Interviewer: The target is a YkuD domain-containing protein: MRPDVLTRLEEEGHYVFEAGAYNLNIIGVRTPPGEVNTFDDELHVVYRDERGKWIDLCFPCTTDPGLYWLKNPIRRAGTAILKPGQYRGSHKIGLHRGRYTALVQRKPVTVYRDRNRNAVLDMDQNTEQEGIYGINIHHAGHDSHRVDKWSAGCTVIANLNDWEIFMAVVRRAAEIWGDRFTYTLVDSVCAGCGCTPCDCLDQ

The starting design is an 81-residue minibinder: SKEERLAALERRFPGDSILPLARAVFKRFPSITEADVDRNLSPDRTPFVDPESGLRIRFADPESAERFASYAREIARILRN

Predicted starting complex, target first:
């Protein structure tokens, strides 16, 4: 059975990597903002094994900046919020802040800038910027339940043991396909109807 | 050693990537038992859910889920002994 999260990519017109073993789809799924500073998003790693069977690994994460950085932006323009989209070849294996191996940004991505400092995620199209901002995929601590300083705009897997599983799969994929990874970020709701799951067919 | 026994297990099934995945998942549970595996890896359950970390794993079919569970039970046996 094909994982349901791939339908969200197709709804947004994104490419789905289906050919061969360990041809990873790395997909951030952003939950609509109801509560800032929590690990309420999902990071899916979706791929086929050597027998062509789909596997979907879903890791709790955040795709949003934490409360500390929203109130204390590093830049006057505001804290970076990654815009939903498919960023082909955007990431590679490298050192997160020189400290440990993670998936680090290697190509430009589009971000919004949260300017209002009110602890609310502000995704204003007039603030869009494209560039290399260190929007990485990395991890929080073992018992982290609040994002706080863990993300200034990165995608952060909440649990360190989950991180070890994520990186094991990533390293296996790199052995087969090379050290270039596409990151796709989608909202959990349909862009056309605003529902979860999509309600367009029902009118 | 336990690591040598786990490596030997992987050499017995060299094309089955479900085994390395099971090893990666259960490396964090060095004291697990076969009963712990059964509670968390019911073959008729999709997805597998780790209540501690929130990790969810969904397999394409019951056969893939059963392979994962079978490998997890063997890993648990190795780690206990």
């Amino acid at each position: 059975m094909r994982p349901d999260v791939l339908t969200r990519l197709e709804e947004e017109g994104h490419y789905v990597f289906e050919a061969g073993a360990y041809n990873l789809n790395i997909i951030g799924v952003r939950t609509p903002p109801g509560e800032v500073n929590t690990f309420d998003d999902e990071l899916h790693v979706v791929y086929r094994d050597e027998r062509g069977k789909w596997i979907d690994l879903c890791f709790p994460c955040t795709t949003d900046p934490g409360l500390y950085w929203l109130k204390n932006p590093i830049r006057r323009a505001g804290t970076a919020i990654l815009k939903p989209g498919q960023y082909r070849g955007s990431h590679k294996i490298g050192l997160h802040r020189g400290r440990y191996t993670a998936l680090v940004q290697r190509k430009p991505v589009t971000v919004y800038r949260d300017r209002n400092r009110n602890a609310v995620l502000d995704m204003d199209q007039n603030t869009e910027q494209e560039g290399i901002y260190g929007i990485n995929i990395h991890h929080a601590g073992h018992d982290s339940h609040r994002v706080d300083k863990w993300s200034a705009g990165c995608t952060v897997i909440a649990n360190l043991n989950d991180w070890e599983i994520f990186m094991a799969v990533v390293r296996r994929a790199a052995e087969i396909w090379g050290d270039r990874f596409t990151y796709t970020l989608v909202d959990s709701v349909c862009a056309g109807c605003g529902c979860t799951p999509c309600d367009c067919l029902d009118q | 050693s336990k690591e040598e026994r786990l490596a030997a297990l992987e050499r017995r099934f060299p094309g089955d990537s479900i085994l390395p995945l099971a090893r990666a998942v259960f490396k964090r549970f060095p004291s697990i038992t076969e009963a712990d595996v059964d509670r968390n890896l019911s073959p008729d359950r999709t997805p597998f859910v780790d209540p501690e970390s929130g990790l969810r794993i969904r397999f394409a079919d019951p056969e893939s889920a059963e392979r994962f569970a079978s490998y997890a039970r063997e890993i648990a046996r190795i780690l206990r002994n």

Where do they meet?

Designer: A binder strand pairs with the target's backbone along W54 to C58, while the binder's second helix lies across target Y22, L57 and I165. Charged residues ring the site. All structures and outcomes here are computed rather than measured.

Interviewer: Binder S53 touches target N159 and hydrogen-bonds to D162, while binder R56 forms a salt bridge with target E42. Which way does binding move with S53→P and R56→K?

Designer: Sharply downward, in the prediction. Lysine keeps the backbone bond to target C58 but loses the bridge, and proline has no hydroxyl for D162. Either loss could be responsible.

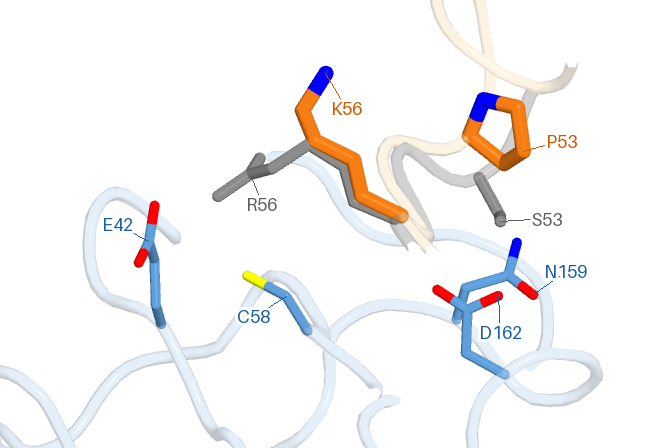
S53→P and R56→K near target E42, C58, N159 and D162, with old side chains gray, new ones orange and target residues blue. In every panel, a dashed line is a polar contact in that particular model; the description keeps to bonds found in a majority of the models.

Interviewer: In the second helix, S17 contacts target Y22 and E50, and R28 contacts target N161 and D162. Does the mutant with S17→A and R28→A lose affinity?

Designer: No, it gains predicted affinity and becomes the best design so far. A17 packs against target Y22 and D49, its backbone bonding to E50. The salt bridge to D162 goes, but binder A28 and F29 both rest on target N161 and I165. Smaller side chains may let the helix settle closer.

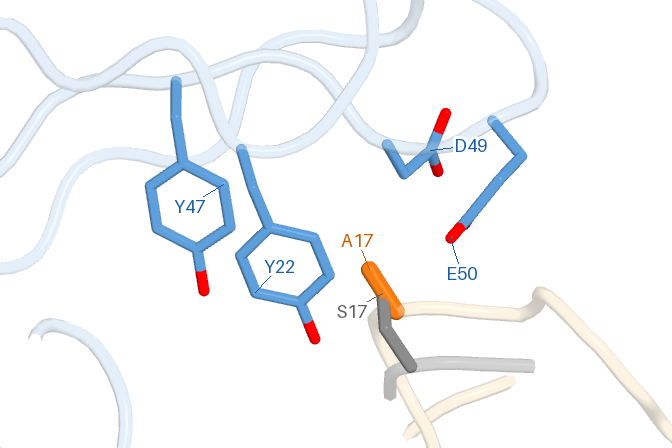
S17→A beside target Y22, Y47, D49 and E50.

Interviewer: With both alanines carried forward, binder L21 sits on target L57, and binder F59 on target I55. Is binding worse or better with L21→A and F59→M?

Designer: Much worse, most likely. No reliable bound arrangement emerges. Alanine may leave a hydrophobic hollow unfilled, though losing the aromatic ring could also matter.

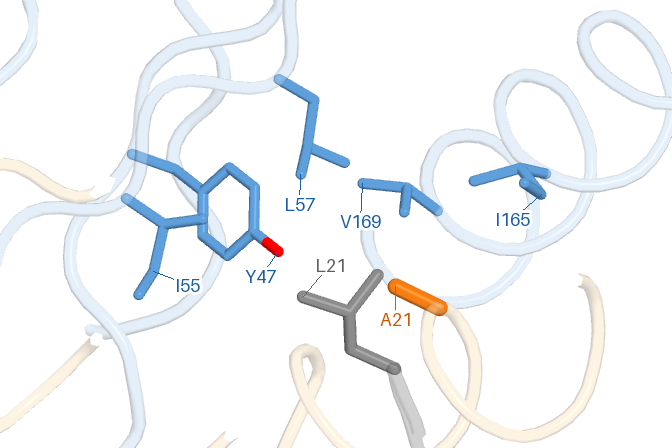
L21→A among target Y47, I55, L57, I165 and V169.

Interviewer: Is L21→V, at that same contact, likely to hurt when paired with R45→G, in a loop with no lasting target contact?

Designer: Yes, it likely hurts badly. Valine still reaches target L57, but binder F29 loses target I165. The shorter side chain may shift the helix, or glycine may loosen the loop.

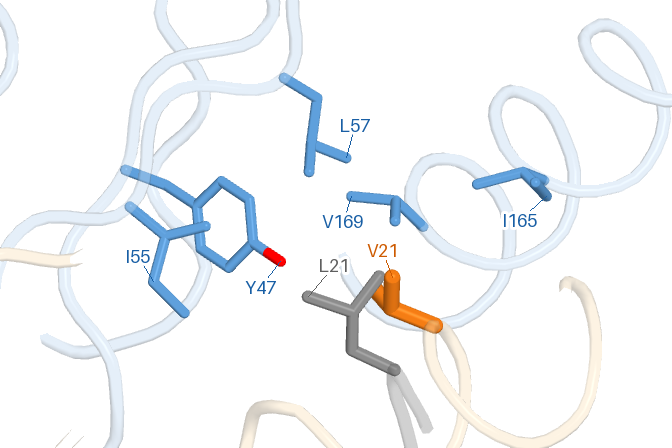
L21→V among target Y47, I55, L57, I165 and V169.

Interviewer: Binder D16 grazes target E50, and L55, on the pairing strand, lies against target F59 and I165. Should D16→N with L55→Y be avoided?

Designer: Yes, predicted binding drops steeply, and the binder cannot be placed with confidence. Tyrosine may be too bulky and polar for the leucine's spot.

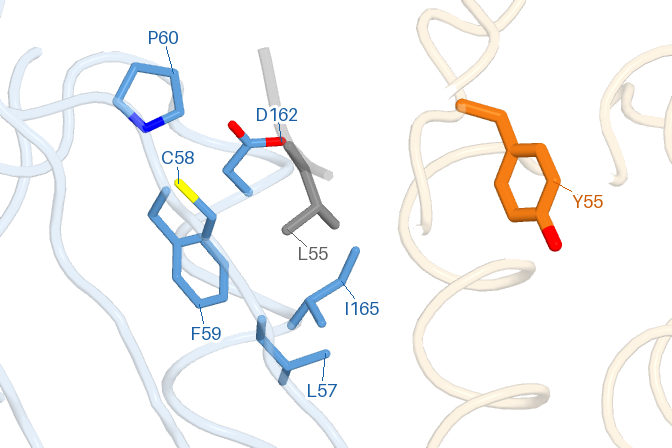
L55→Y, overlaid on the earlier design's pose, near target F59, D162 and I165.

Interviewer: Binder G15 brushes target E50, and helix residue A24 just reaches target I165 and A168. Do G15→N and A24→V undermine the best design so far?

Designer: Yes, they undermine its modelled binding. Valine packs more fully on I165 and A168, while asparagine stays marginal, so the contacts don't explain the decline.

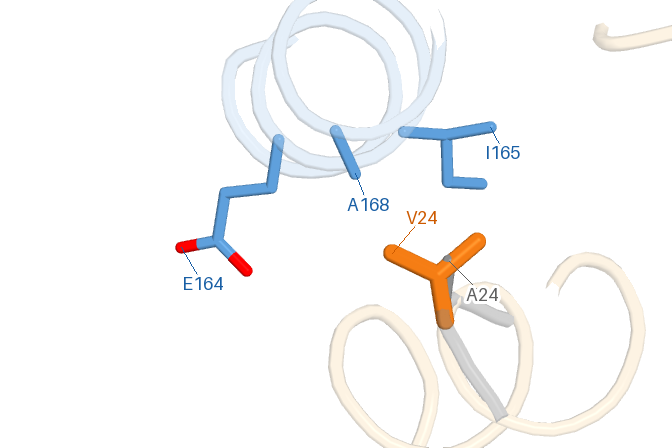
A24→V facing target E164, I165 and A168.

Interviewer: Back on the strand, binder L55 meets target F59 and I165, and the binder's own F59 meets target I55. Where does binding go with L55→I and F59→Y?

Designer: Far downward, by the prediction. Both keep their partners, but binder A17 loses target Y22 and E50, and binder L21 loses target L57. Reshaping the strand's side chains may displace the neighbouring helix.

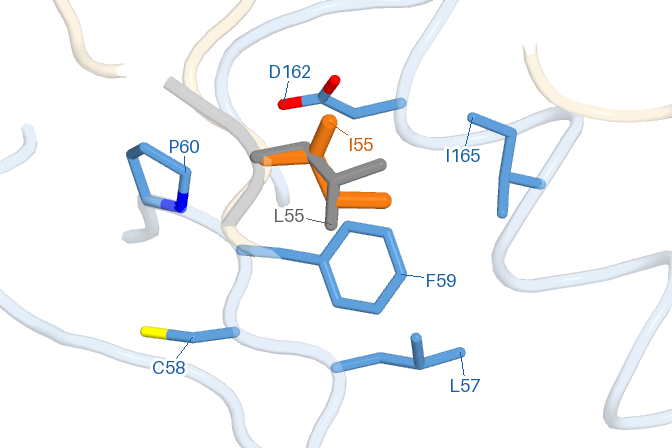
L55→I near target L57, F59, D162 and I165.

Interviewer: Does the mutant with L21→N and F59→Y, at the contacts with target L57 and I55, lose affinity?

Designer: Yes, much of the predicted affinity is lost, with no dependable placement. Burying a polar amide against hydrophobic residues is probably costly, although the tyrosine may contribute.

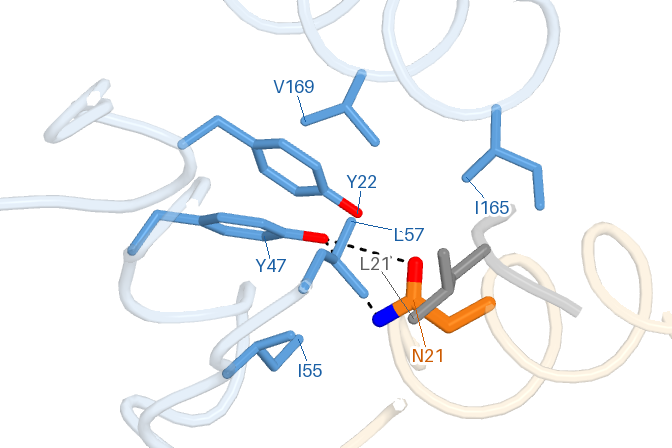
L21→N among target Y22, Y47, I55 and L57.

Interviewer: Binder A17 nestles against target Y22, D49 and E50, a helical turn from L21 on target L57. Is binding worse or better with A17→V and L21→Q?

Designer: Far worse, most likely, again without a convincing complex. Valine may crowd its neighbours. Still, every replacement of L21 fares badly, suggesting that leucine's size and hydrophobicity both matter, though each comes with a second swap.

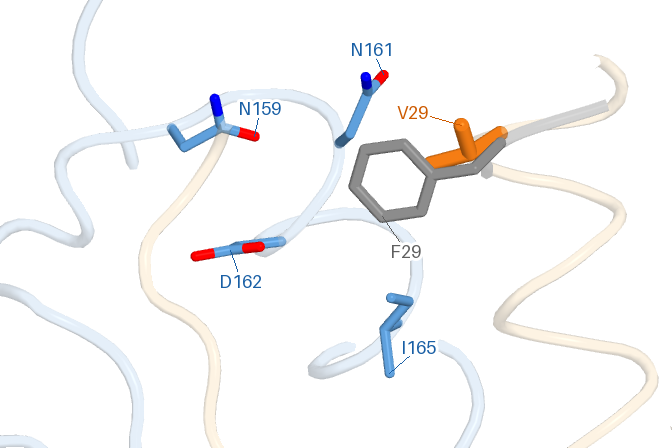
A17→V and L21→Q near target Y22, D49, E50 and L57.

Interviewer: Binder F29, just past the second helix, covers target N161 and I165, while binder R45 has no regular partner. Are F29→V and R45→D likely to hurt?

Designer: Yes, binding is expected to weaken. Valine keeps N161 but loses I165, plausibly because it lacks the ring's reach. The loop's charge reversal could matter too.

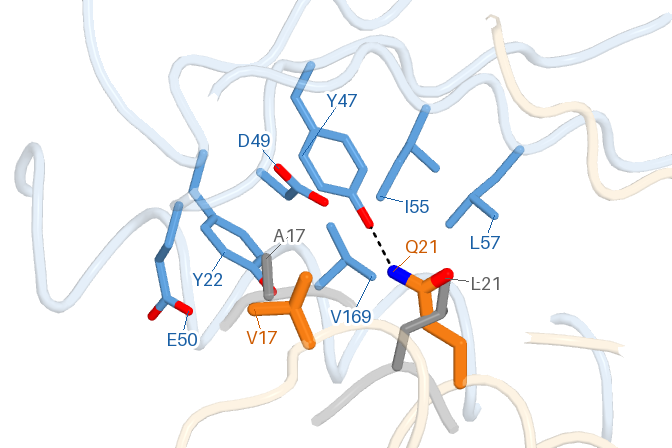
F29→V beside target N159, N161, D162 and I165.

Interviewer: Binder D16 skims target E50, and binder D50, on the first strand, makes no persistent contact. Should D16→S with D50→Q be avoided?

Designer: No, the pair boosts predicted binding, giving a new best design so far. Serine only brushes target Y22 and E50, and glutamine finds no partner. Binder A24 gains target I165, while binder F59 leaves target I55. Removing negative charges may ease repulsion from the site's acidic residues.

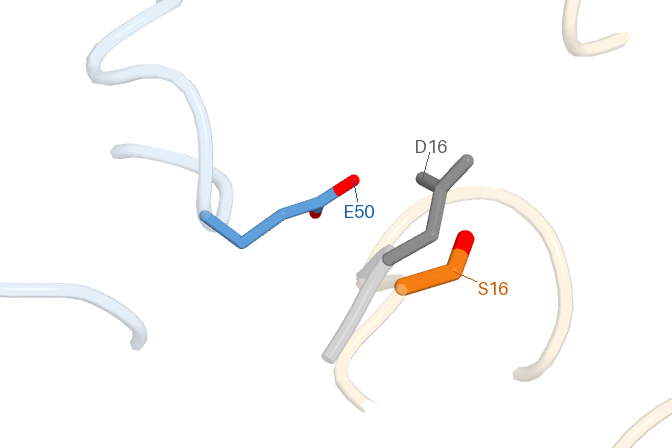
D16→S near target E50.

Interviewer: Building on that mutant, S16 lightly touches target Y22 and E50, and E63, in the fourth helix, forms a salt bridge with target R51. Do S16→H and E63→L undermine the design?

Designer: Yes, computed binding falls. Neither new residue holds a contact, and binder A17 loses target Y22 and E50. Histidine may disturb the loop leading into the second helix.

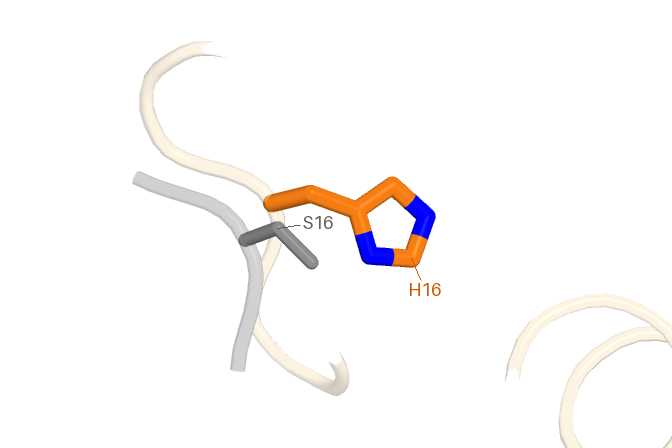
S16→H, with the old binder overlaid on the new pose and no target residue close enough to draw.

Interviewer: Binder P20, in the second helix, rests on target R172. Which way does binding move with P20→A plus E63→Q, again at the bridge to target R51?

Designer: Nowhere much; the prediction stays about flat, and neither swap is kept. Alanine only grazes target Y22, and glutamine drops the bridge. That bridge seems dispensable, so its loss alone probably doesn't explain the previous mutant.

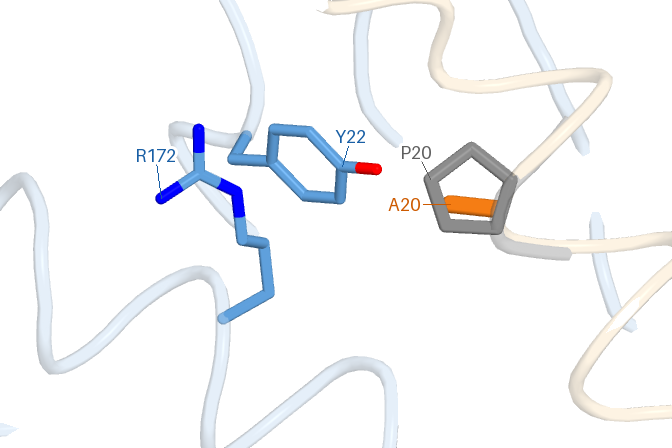
P20→A near target Y22 and R172.

Interviewer: Binder A60, just past the pairing strand, makes backbone hydrogen bonds with target M1 and W54, and binder S64 skirts target R51 and K53. Do A60→Y and S64→W cost affinity?

Designer: Yes, a large loss is predicted. Tyrosine spreads over target M1, R2, P3 and W54, and tryptophan reaches target D49 and R51. However, the backbone bond to M1 disappears, as does binder A17's bond to target E50. The large rings may push the binder out of position.

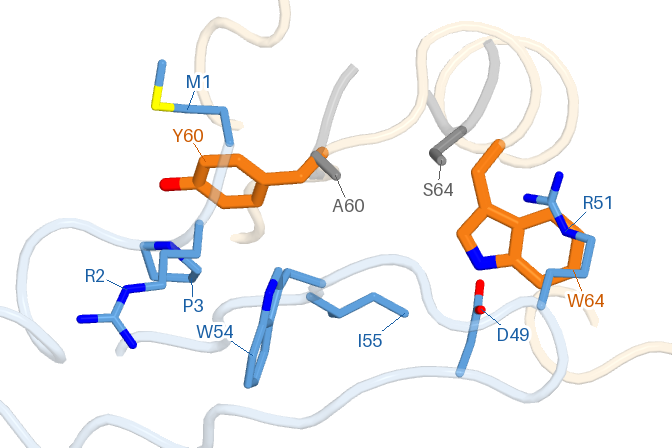
A60→Y and S64→W near target M1, R2, P3, D49, R51 and W54.

Interviewer: Target R172 forms a salt bridge with E10, in the binder's first helix, and touches binder P20. Is binding worse or better with E10→Q and P20→W?

Designer: Most likely neither, so the best design so far stands. The bridge goes, while tryptophan lies across target A168, V169 and R172. The effects may cancel, or both may be small.

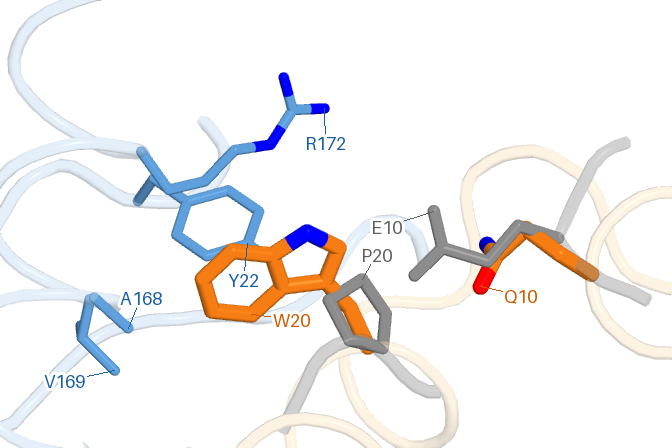
P20→W and E10→Q near target Y22, A168, V169 and R172.

Interviewer: Are P20→H, at that R172 contact, and A60→V, beside target M1, K53 and W54, likely to hurt?

Designer: No, predicted binding stays about the same, and neither is carried forward. Histidine hydrogen-bonds to target Y22 and touches A168 and R172. Valine contacts target M1 through P3 and W54, without alanine's backbone bonds. Added packing may compensate for them.

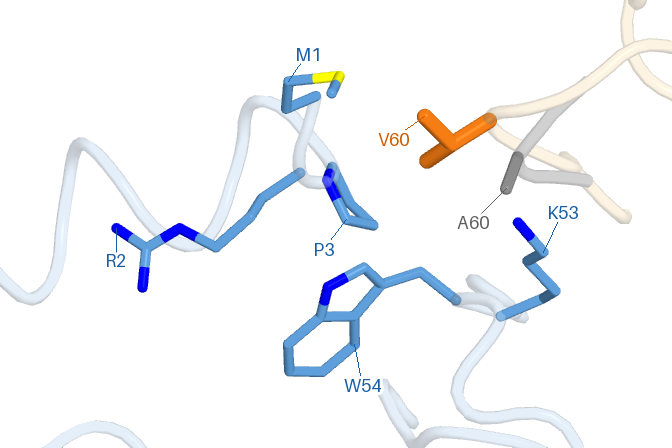
A60→V beside target M1, R2, P3, K53 and W54.

Interviewer: Binder I18, in the second helix, only just meets target D49 and I55. Should I18→E with that same A60→V be avoided?

Designer: Yes, modelled binding drops. Glutamate bridges to target R51 but sits near negatively charged D49, and binder A17 and P20 lose contacts. Since valine is tolerated in the previous mutant, repulsion of the glutamate is the likelier cause.

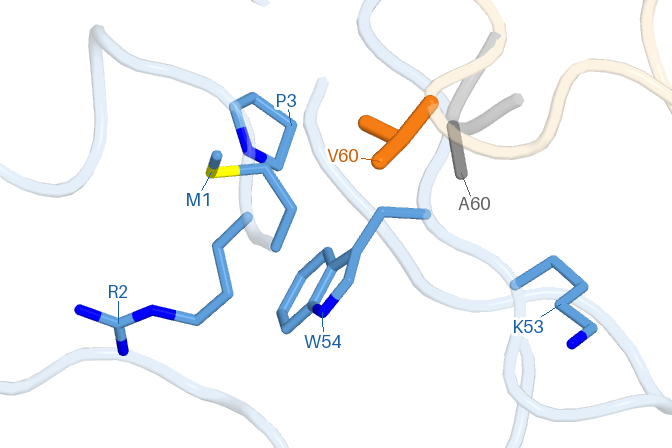
A60→V in this mutant, near target M1, R2, P3, K53 and W54.

Interviewer: Which design comes out best overall?

Designer: The one carrying S17→A, R28→A, D16→S and D50→Q, predicted to bind far better than the start, with a confidently modelled interface: SKEERLAALERRFPGSAILPLARAVFKAFPSITEADVDRNLSPDRTPFVQPESGLRIRFADPESAERFASYAREIARILRN

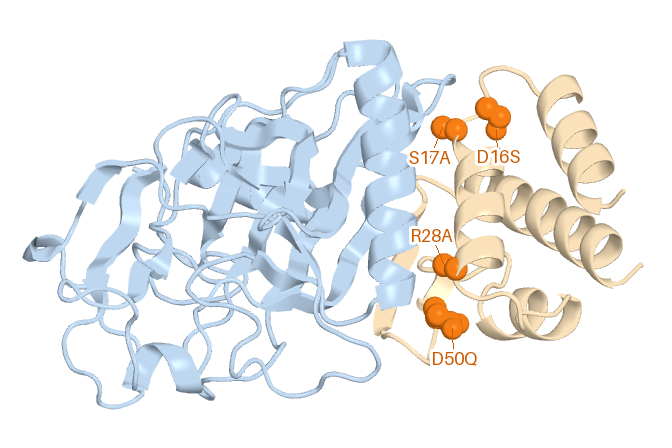
The final complex, with the target pale blue, the binder pale orange and side chains that differ from the start as orange spheres.

Interviewer: So what does this target want from a binder?

Designer: The predictions favor a strand paired with target W54 to C58, beside closely fitted hydrophobic side chains: binder L21 and I57 on target L57, binder L55 on target F59, and binder V25 and F29 on target I165. They favor alanines at binder positions 17 and 28, uncharged residues at 16 and 50, specifically serine and glutamine, and keeping S53 and R56 for target D162 and E42.

Binder position 20 accepts varied side chains. The predictions argue against shrinking L21 or making it polar, reshaping L55, shortening F29, putting large rings at both 60 and 64, or placing an acid near target D49. Because the swaps come in pairs, each preference at a single position remains an inference.